# Shaping a nanobody against an archaeal plasmid stabilization protein

The starting design was a 118-residue nanobody that sat with all three CDR loops against its target, a plasmid stabilization protein from Archaea, covering the N-terminal strand and nearby helices.

The target sequence: MYKLLIRVKLSKELRKLNKKNHVLFEAIFKKADEICINPQHYKNLNYPLNKYKRVHIDSNFVLCFSVDEKAQTVTLVKLAHHKDAY

The starting nanobody: QVQLVESGGGLVQPGGSLRLSCAASGFTFSDYAMTWVRQAPGKGPEWIAVIYQDIPKSRTDSTKGRFTISRDNAKNTLYLQMTSLKPEDTALYYCAKLLGAGRYIDYRGPGTQVTVSS

Structure prediction before any mutation:
Amino acid sequence: MYKLLIRVKLSKELRKLNKKNHVLFEAIFKKADEICINPQHYKNLNYPLNKYKRVHIDSNFVLCFSVDEKAQTVTLVKLAHHKDAY
Amino acid sequence: QVQLVESGGGLVQPGGSLRLSCAASGFTFSDYAMTWVRQAPGKGPEWIAVIYQDIPKSRTDSTKGRFTISRDNAKNTLYLQMTSLKPEDTALYYCAKLLGAGRYIDYRGPGTQVTVSS
């Protein structure tokens, strides 16, 4: 199982989300656990973002993360609304 | 070697306050989610709260608003501030190091006893 880190900017957003949308907050952390069990299940994005992976959170959001195999670490980077991603 | 050592327990009157501490060593403390769990005689373990880096989250309604989890990464120490203590809060309180997003206990301390009685 990989350890979990969260980038500072995303951590601030998650603290606000915990208060404003607890259901989404819980869904993000549930998905983060799934990612940490097998992060290589998820495809990398295309160049130049090929260091990153993404996953959908319900039908509305996309979670961006990175994987460091040497450190055995998953880092949560960004949460975006799927509608805003195009 | 991972070590977690709890302190700050003891006997306190109903309505009182305590601050529990958990001294951590043998790992990079700031990299891991931490939790407080309590175990009362004849009951299953109860997860009180989790802290994900600097994001606290209550896990049980019975202590929500009365107990606050926090951490000081410079001191490698986890805290539980308890207020408005009730006799039903009597339990062994232990801290634990978590893996991933905080659903898995990797290591737990031996605990500190909190007894709330007149």

All structures and outcomes here were computed: a prediction, not an assay, settled each comparison. Numbering runs sequentially along each chain, without an antibody scheme.

In CDR1, D31 and Y32 met target K3. In CDR2, I55 nestled among target S11, L14, R15, F25 and F29, while D54 paired with target R15 and Q53 hydrogen-bonded to the backbone of target I6. CDR3 reached target M1 and D33. A script chose the mutations, and each step was compared with the best design so far, the reference.

## A33H + R103T + Y104N

When A33H + R103T + Y104N entered the starting design, predicted binding held steady. H33 gained a hydrogen bond to the backbone of target L4, T103 gave up the salt bridge to target D33, and N104 still lay against target M1. Gains and losses may have cancelled, and the reference stayed.

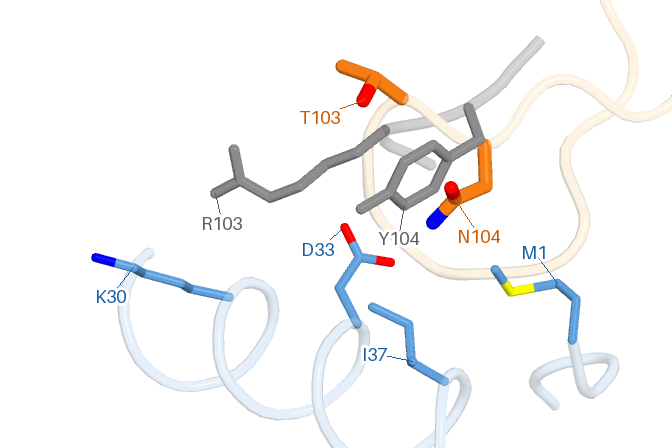
Y104N and R103T, with old side chains in gray and new in orange, beside target M1, K30, D33 and I37 in blue. Throughout, dashed lines are the polar contacts of just the one model drawn; the text follows the consensus of the predictions, so the two can differ.

## Y32I + Y52F + Y104W

Y32I + Y52F + Y104W likely disfavored complex formation, according to the prediction. The tyrosines had rested on target K3, F29 and M1, respectively. The replacements were all hydrophobic, yet the variant could not be placed reliably, leaving the cause open.

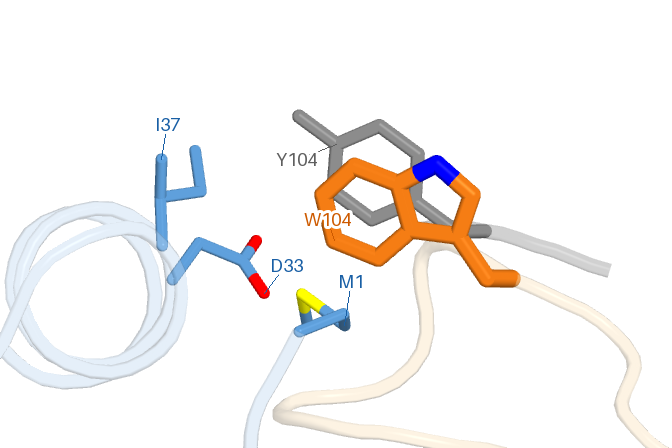
Y104W beside target M1, D33 and I37.

## D31G

Carrying D31G, the binder was predicted to bind worse than the reference. Glycine removed the carboxylate that had paired with target K3, and no dependable pose emerged. Lost side-chain contact or a floppier CDR1 could account for that.

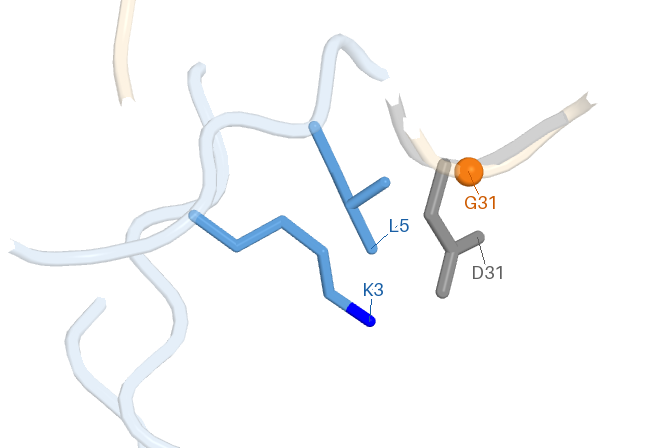
D31G beside target K3 and L5.

## I55V + K57F + Y104N

With I55V + K57F + Y104N introduced, modelled binding stayed about level, and the reference was retained. The pose shifted, however. V55 kept only target S11, while F57 traded lysine's salt bridge to target E26 for isoleucine's former place against L14, R15, F25 and F29. Binder Q53 lost target I6, which binder Y52 picked up. The new ring seems to have compensated by covering the same largely nonpolar patch.

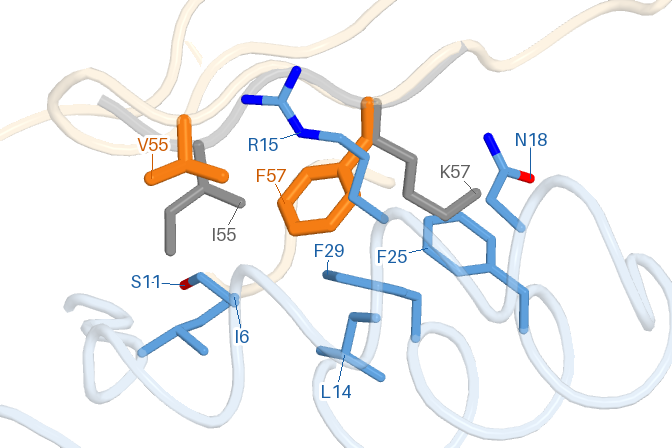
K57F and I55V near target S11, L14, R15, F25 and F29, with the old binder laid onto the new pose.

## Y32K

Y32K was predicted to work against complex formation. Tyrosine had leaned on target K3, and lysine would put one positive charge beside another. Repulsion is a plausible explanation, though the variant's placement was too uncertain to show it.

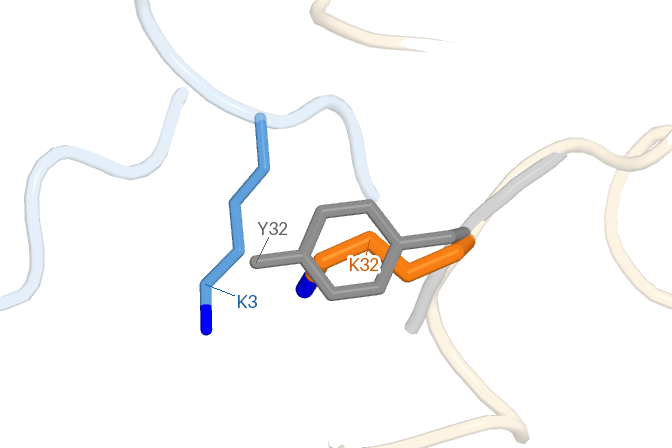
Y32K near target K3, overlaid on the earlier pose.

## D31S + D54L + G100E

Bearing D31S + D54L + G100E, the nanobody was expected to bind less well than the reference. It lost the aspartates that had paired with target K3 and R15, and gained a glutamate where glycine had grazed target D33 and its neighbors. Any of these could explain its failure to settle into a clear pose.

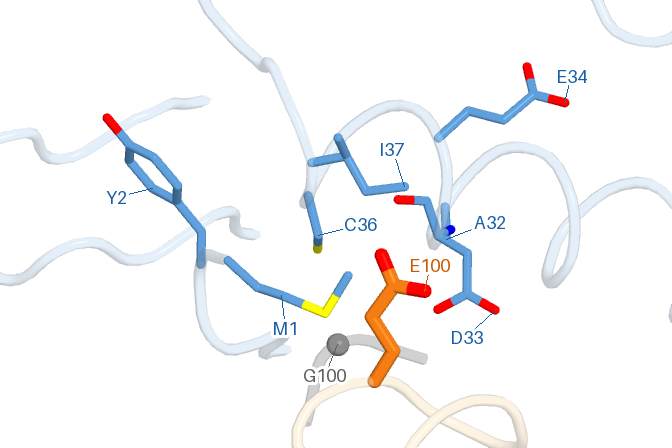
G100E near target M1, Y2, D33 and C36, overlaid on the earlier pose.

## D54S + I55P + L99I

When D54S + I55P + L99I went in, predicted binding declined. D54 had held target S11 and R15, I55 the helical patch, and L99 target M1. The new contacts were uncertain, but serine cannot form a salt bridge, and proline may have distorted CDR2.

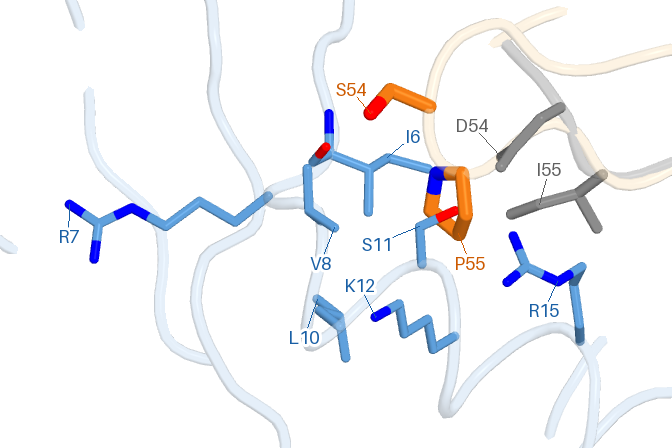
I55P and D54S near target I6, S11 and R15, overlaid on the earlier pose.

## I55R

I55R likely hindered formation of the modelled complex. Isoleucine had fitted against target L14, F25 and F29, with R15 alongside. Arginine gave no trustworthy pose, perhaps because a long, charged side chain suited neither that greasy surface nor its positive neighbor.

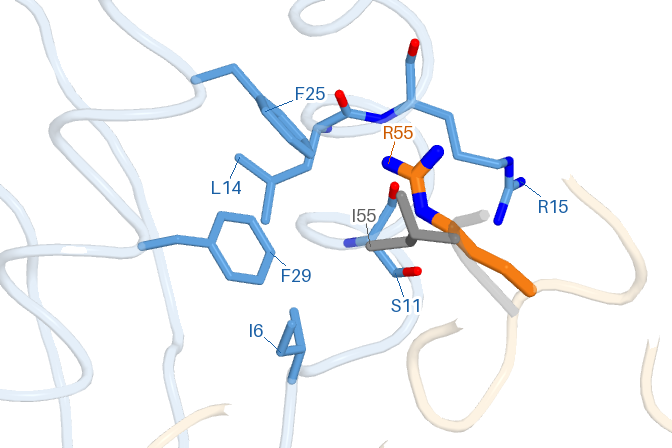
I55R near target L14, R15, F25 and F29, overlaid on the earlier pose.

## D31K + Y52M + R103N

With D31K + Y52M + R103N, the binder fell below the reference in predicted binding. These mutations reversed the charge facing target K3, removed the ring on target F29 and neutralized the partner of target D33. Without a reliable structure or separate tests, none could be singled out.

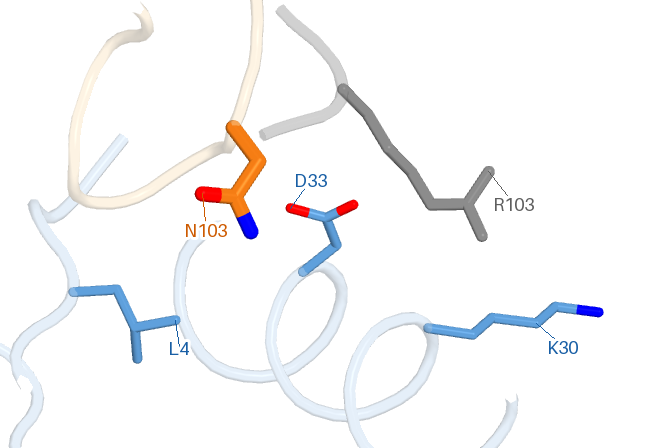
R103N near target L4, K30 and D33, overlaid on the earlier pose.

## A33V + Y52W + K57A

When A33V + Y52W + K57A was introduced, predicted binding improved greatly, and this became the reference. Where tyrosine had met target F29, the broader W52 spanned F25 as well. A57 stayed against target F25 but surrendered the salt bridge to E26, and position 33 still made no steady target contact. Better coverage of the aromatic patch may have helped, as might an indirect effect of V33, but the mutations came together and their shares are unknown.

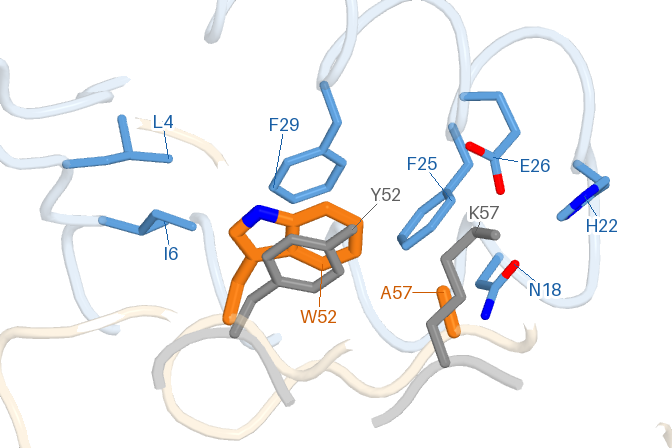
K57A and Y52W beside target F25, E26 and F29.

## I55V

I55V was computed to disfavor complex formation relative to this new reference. Valine kept isoleucine's contacts with target S11, L14, R15 and F25. Nearby, binder W52 left target F25 and gained L4 and I6, while binder V50 reached target F29. That rearrangement may have been costly, though the contacts alone did not explain the decline.

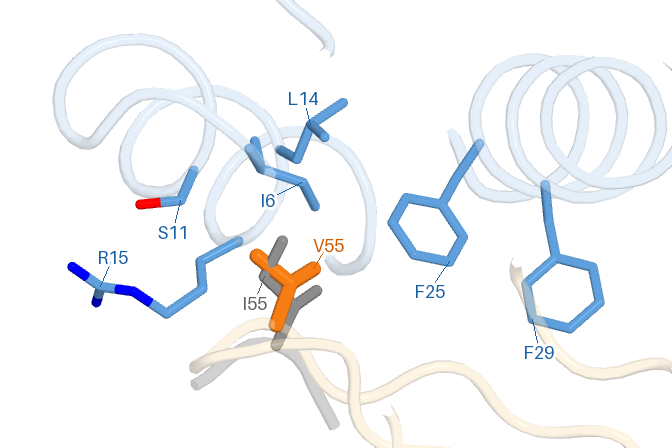
I55V among target S11, L14, R15, F25 and F29.

## Y32E + D54I + L99F

Carrying Y32E + D54I + L99F, the binder was predicted to bind far worse than the reference, and its position became uncertain. Glutamate might have suited target K3, but isoleucine could not replace D54's bonds to target S11 and R15. Phenylalanine also added bulk where L99 had only brushed target M1.

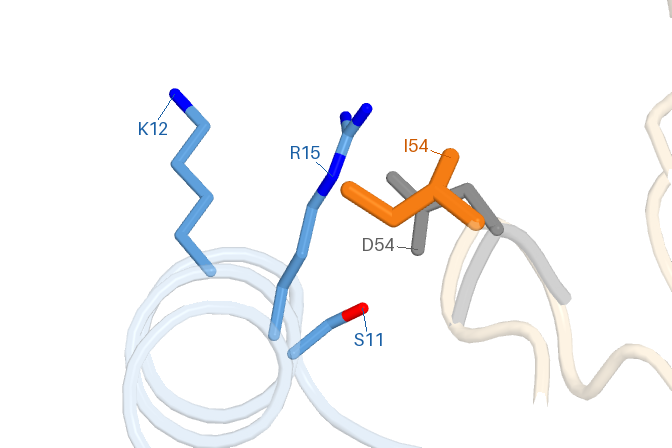
D54I beside target S11, K12 and R15.

## I55W

Once I55W was introduced, modelled binding dropped sharply. No convincing pose replaced isoleucine's fit against target S11, L14, R15 and F25. Hydrophobicity was apparently not enough here, and the indole was probably too large.

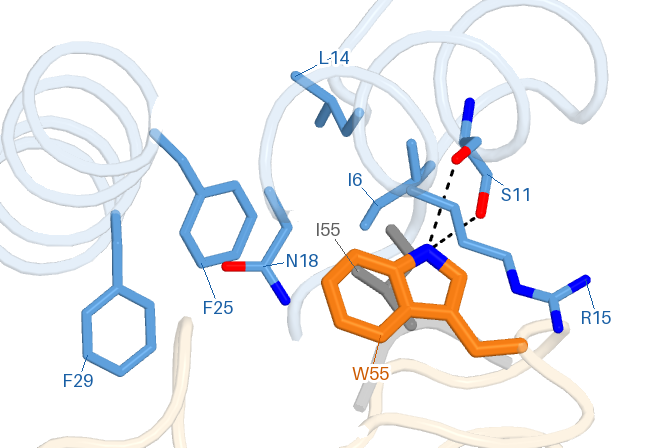
I55W among target S11, L14, R15, F25 and F29.

## I55Y + R103V + Y104I

I55Y + R103V + Y104I was predicted to disfavor the complex strongly. Another large ring may have crowded the helical patch, but the variant also lost R103's charge opposite target D33 and Y104's ring on target M1. Its own contacts could not be established.

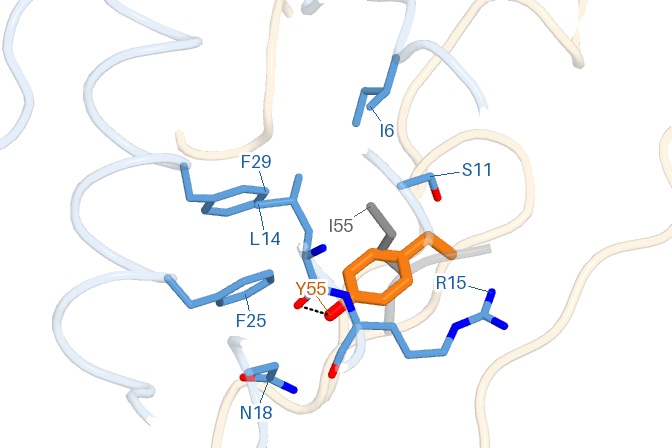
I55Y among target S11, L14, R15, F25 and F29.

## G100V

With G100V, the nanobody was expected to bind much more weakly than the reference. Glycine had skimmed target M1, Y2, L4 and C36, whereas valine yielded no credible pose. Such light contact can mislead us: the loop may have needed glycine's small size or its backbone freedom.

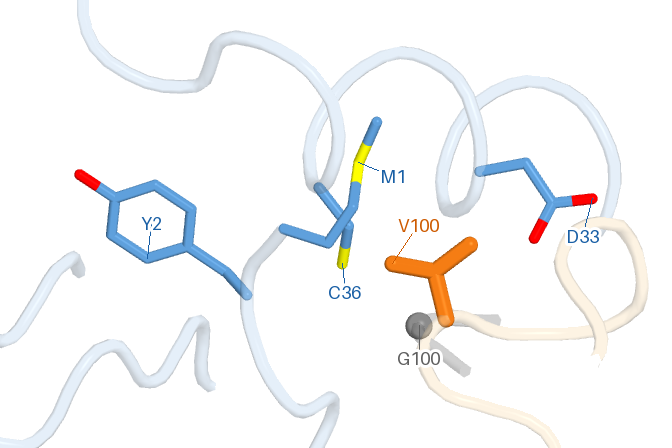
G100V beside target M1, Y2, D33 and C36.

## Y32A

When Y32A was made, predicted binding improved, and the mutation was carried forward. Alanine gave up tyrosine's contact with target K3, while over in CDR3, R103 gained a backbone hydrogen bond to target D33. A small, neutral residue may have let the loops settle better, which the long, charged lysine tried earlier would not necessarily allow.

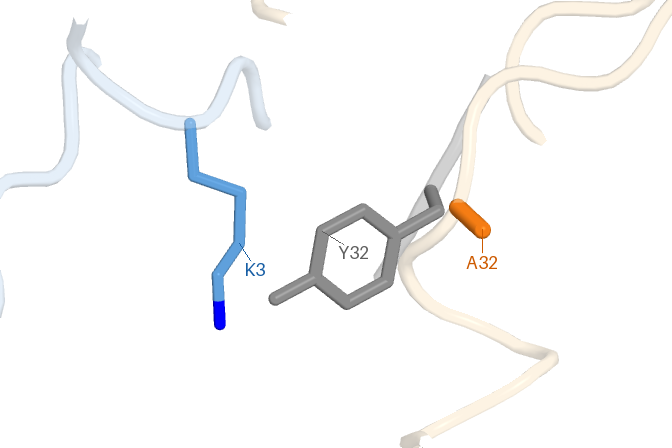
Y32A beside target K3.

## D54S + L99Q + R103K

D54S + L99Q + R103K likely impeded complex formation severely, by the prediction, and left no reliable pose. Glutamine made the spot near target M1 more polar, and lysine kept the charge near target D33. Serine removed the salt bridge to target R15, a recurring suspect, though not isolated here.

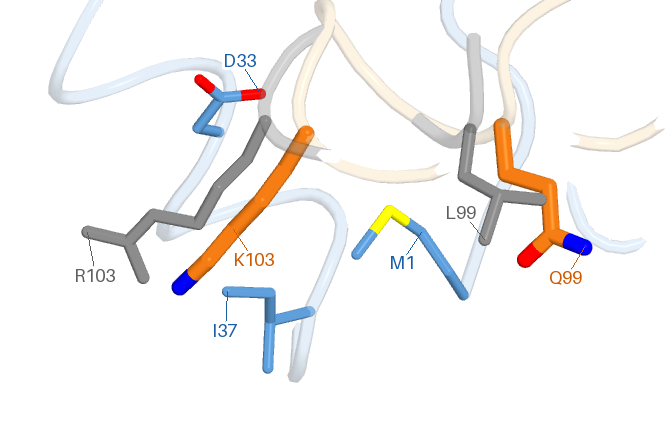
R103K and L99Q beside target M1, D33 and I37.

## W52Y + I55V + G102E

Carrying W52Y + I55V + G102E, the binder was predicted to bind better than the reference, and replaced it. The restored Y52 kept target F29 but not F25, and V55 retained isoleucine's partners. Where glycine had scarcely reached target D33, E102 lay against it and made a backbone hydrogen bond, despite their like charges.

Elsewhere, binder Q53 gained a hydrogen bond to the backbone of target L4, while the salt bridges from binder D31 and R59 to target K3 and E26 disappeared. I55V alone had been unfavorable beside W52, so either its effect depended on its neighbors or the other mutations outweighed it.

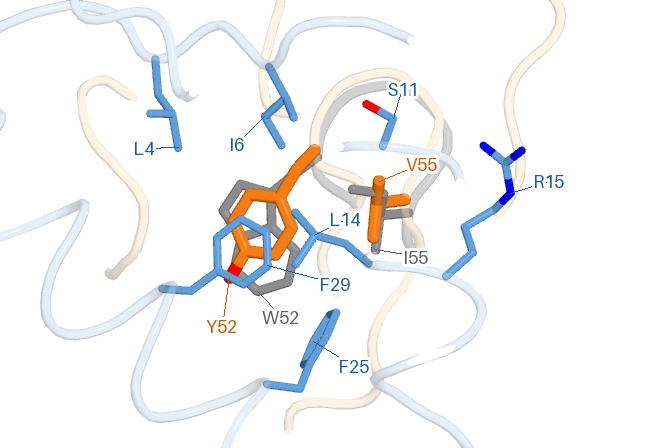
I55V and W52Y among target S11, L14, R15, F25 and F29.

## D54W + L99F + G100W

When D54W + L99F + G100W entered that reference, predicted binding fell steeply. D54 had bonded to target S11 and R15, L99 had rested on target M1 and K3, and G100 had shared a backbone-to-backbone hydrogen bond with target Y2. Bulky rings probably disrupted these close fits, although no clear pose showed how.

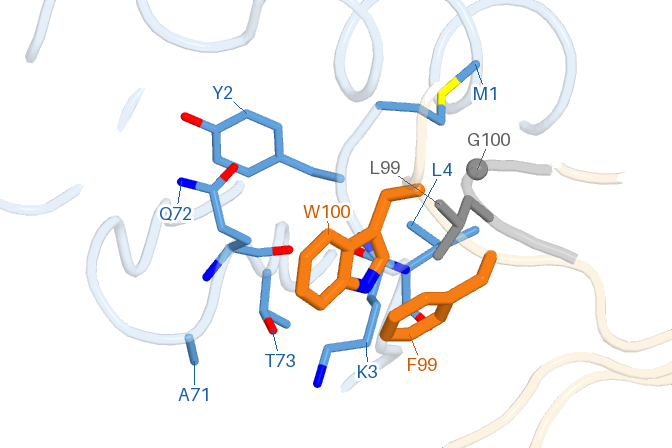
G100W and L99F near target M1, Y2, K3 and L4, overlaid on the earlier pose.

## What this target wants from a binder

The best design came from the W52Y + I55V + G102E step. It differed from the start by Y32A + A33V + I55V + K57A + G102E and was predicted to bind far better, with a confidently modelled interface.

Its sequence: QVQLVESGGGLVQPGGSLRLSCAASGFTFSDAVMTWVRQAPGKGPEWIAVIYQDVPASRTDSTKGRFTISRDNAKNTLYLQMTSLKPEDTALYYCAKLLGAERYIDYRGPGTQVTVSS

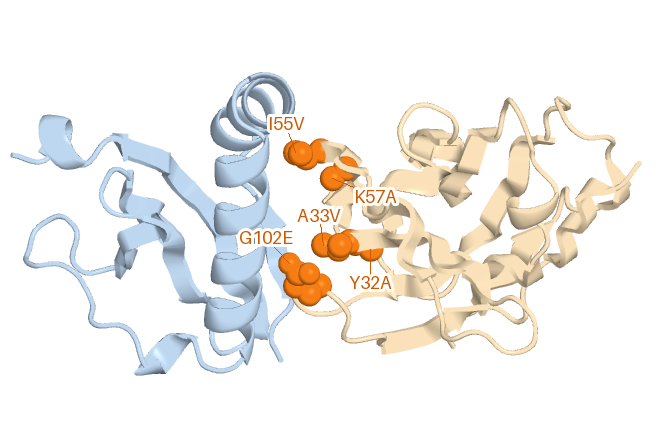
The whole final complex, with the target in pale blue, the binder in pale orange and side chains that differ from the start as orange spheres.

So what can we take away? On the target's helical patch around L14, F25 and F29, the predictions favored an aromatic residue at binder position 52 and a compact, branched hydrophobe at 55, with alanine sufficient at 57. Beside them, D54 engaged target S11 and R15. Every variant that replaced it fared worse, although it was never changed alone.

Along the target's N-terminal stretch, the favored design used Q53 and G100 for hydrogen bonds to the backbone, with L99 and Y104 covering target M1. Binder A101 and E102 held target D33 through backbone hydrogen bonds. In CDR1, the predictions favored a small residue at 32 and aspartate at 31, which ended up against target L5 without its salt bridge.

They argued against large or charged side chains at 55, added bulk at 100, lysine at 32 and glycine at 31. They also favored judging neighbors together, since the same valine at 55 appeared in a tie, a setback and the best design.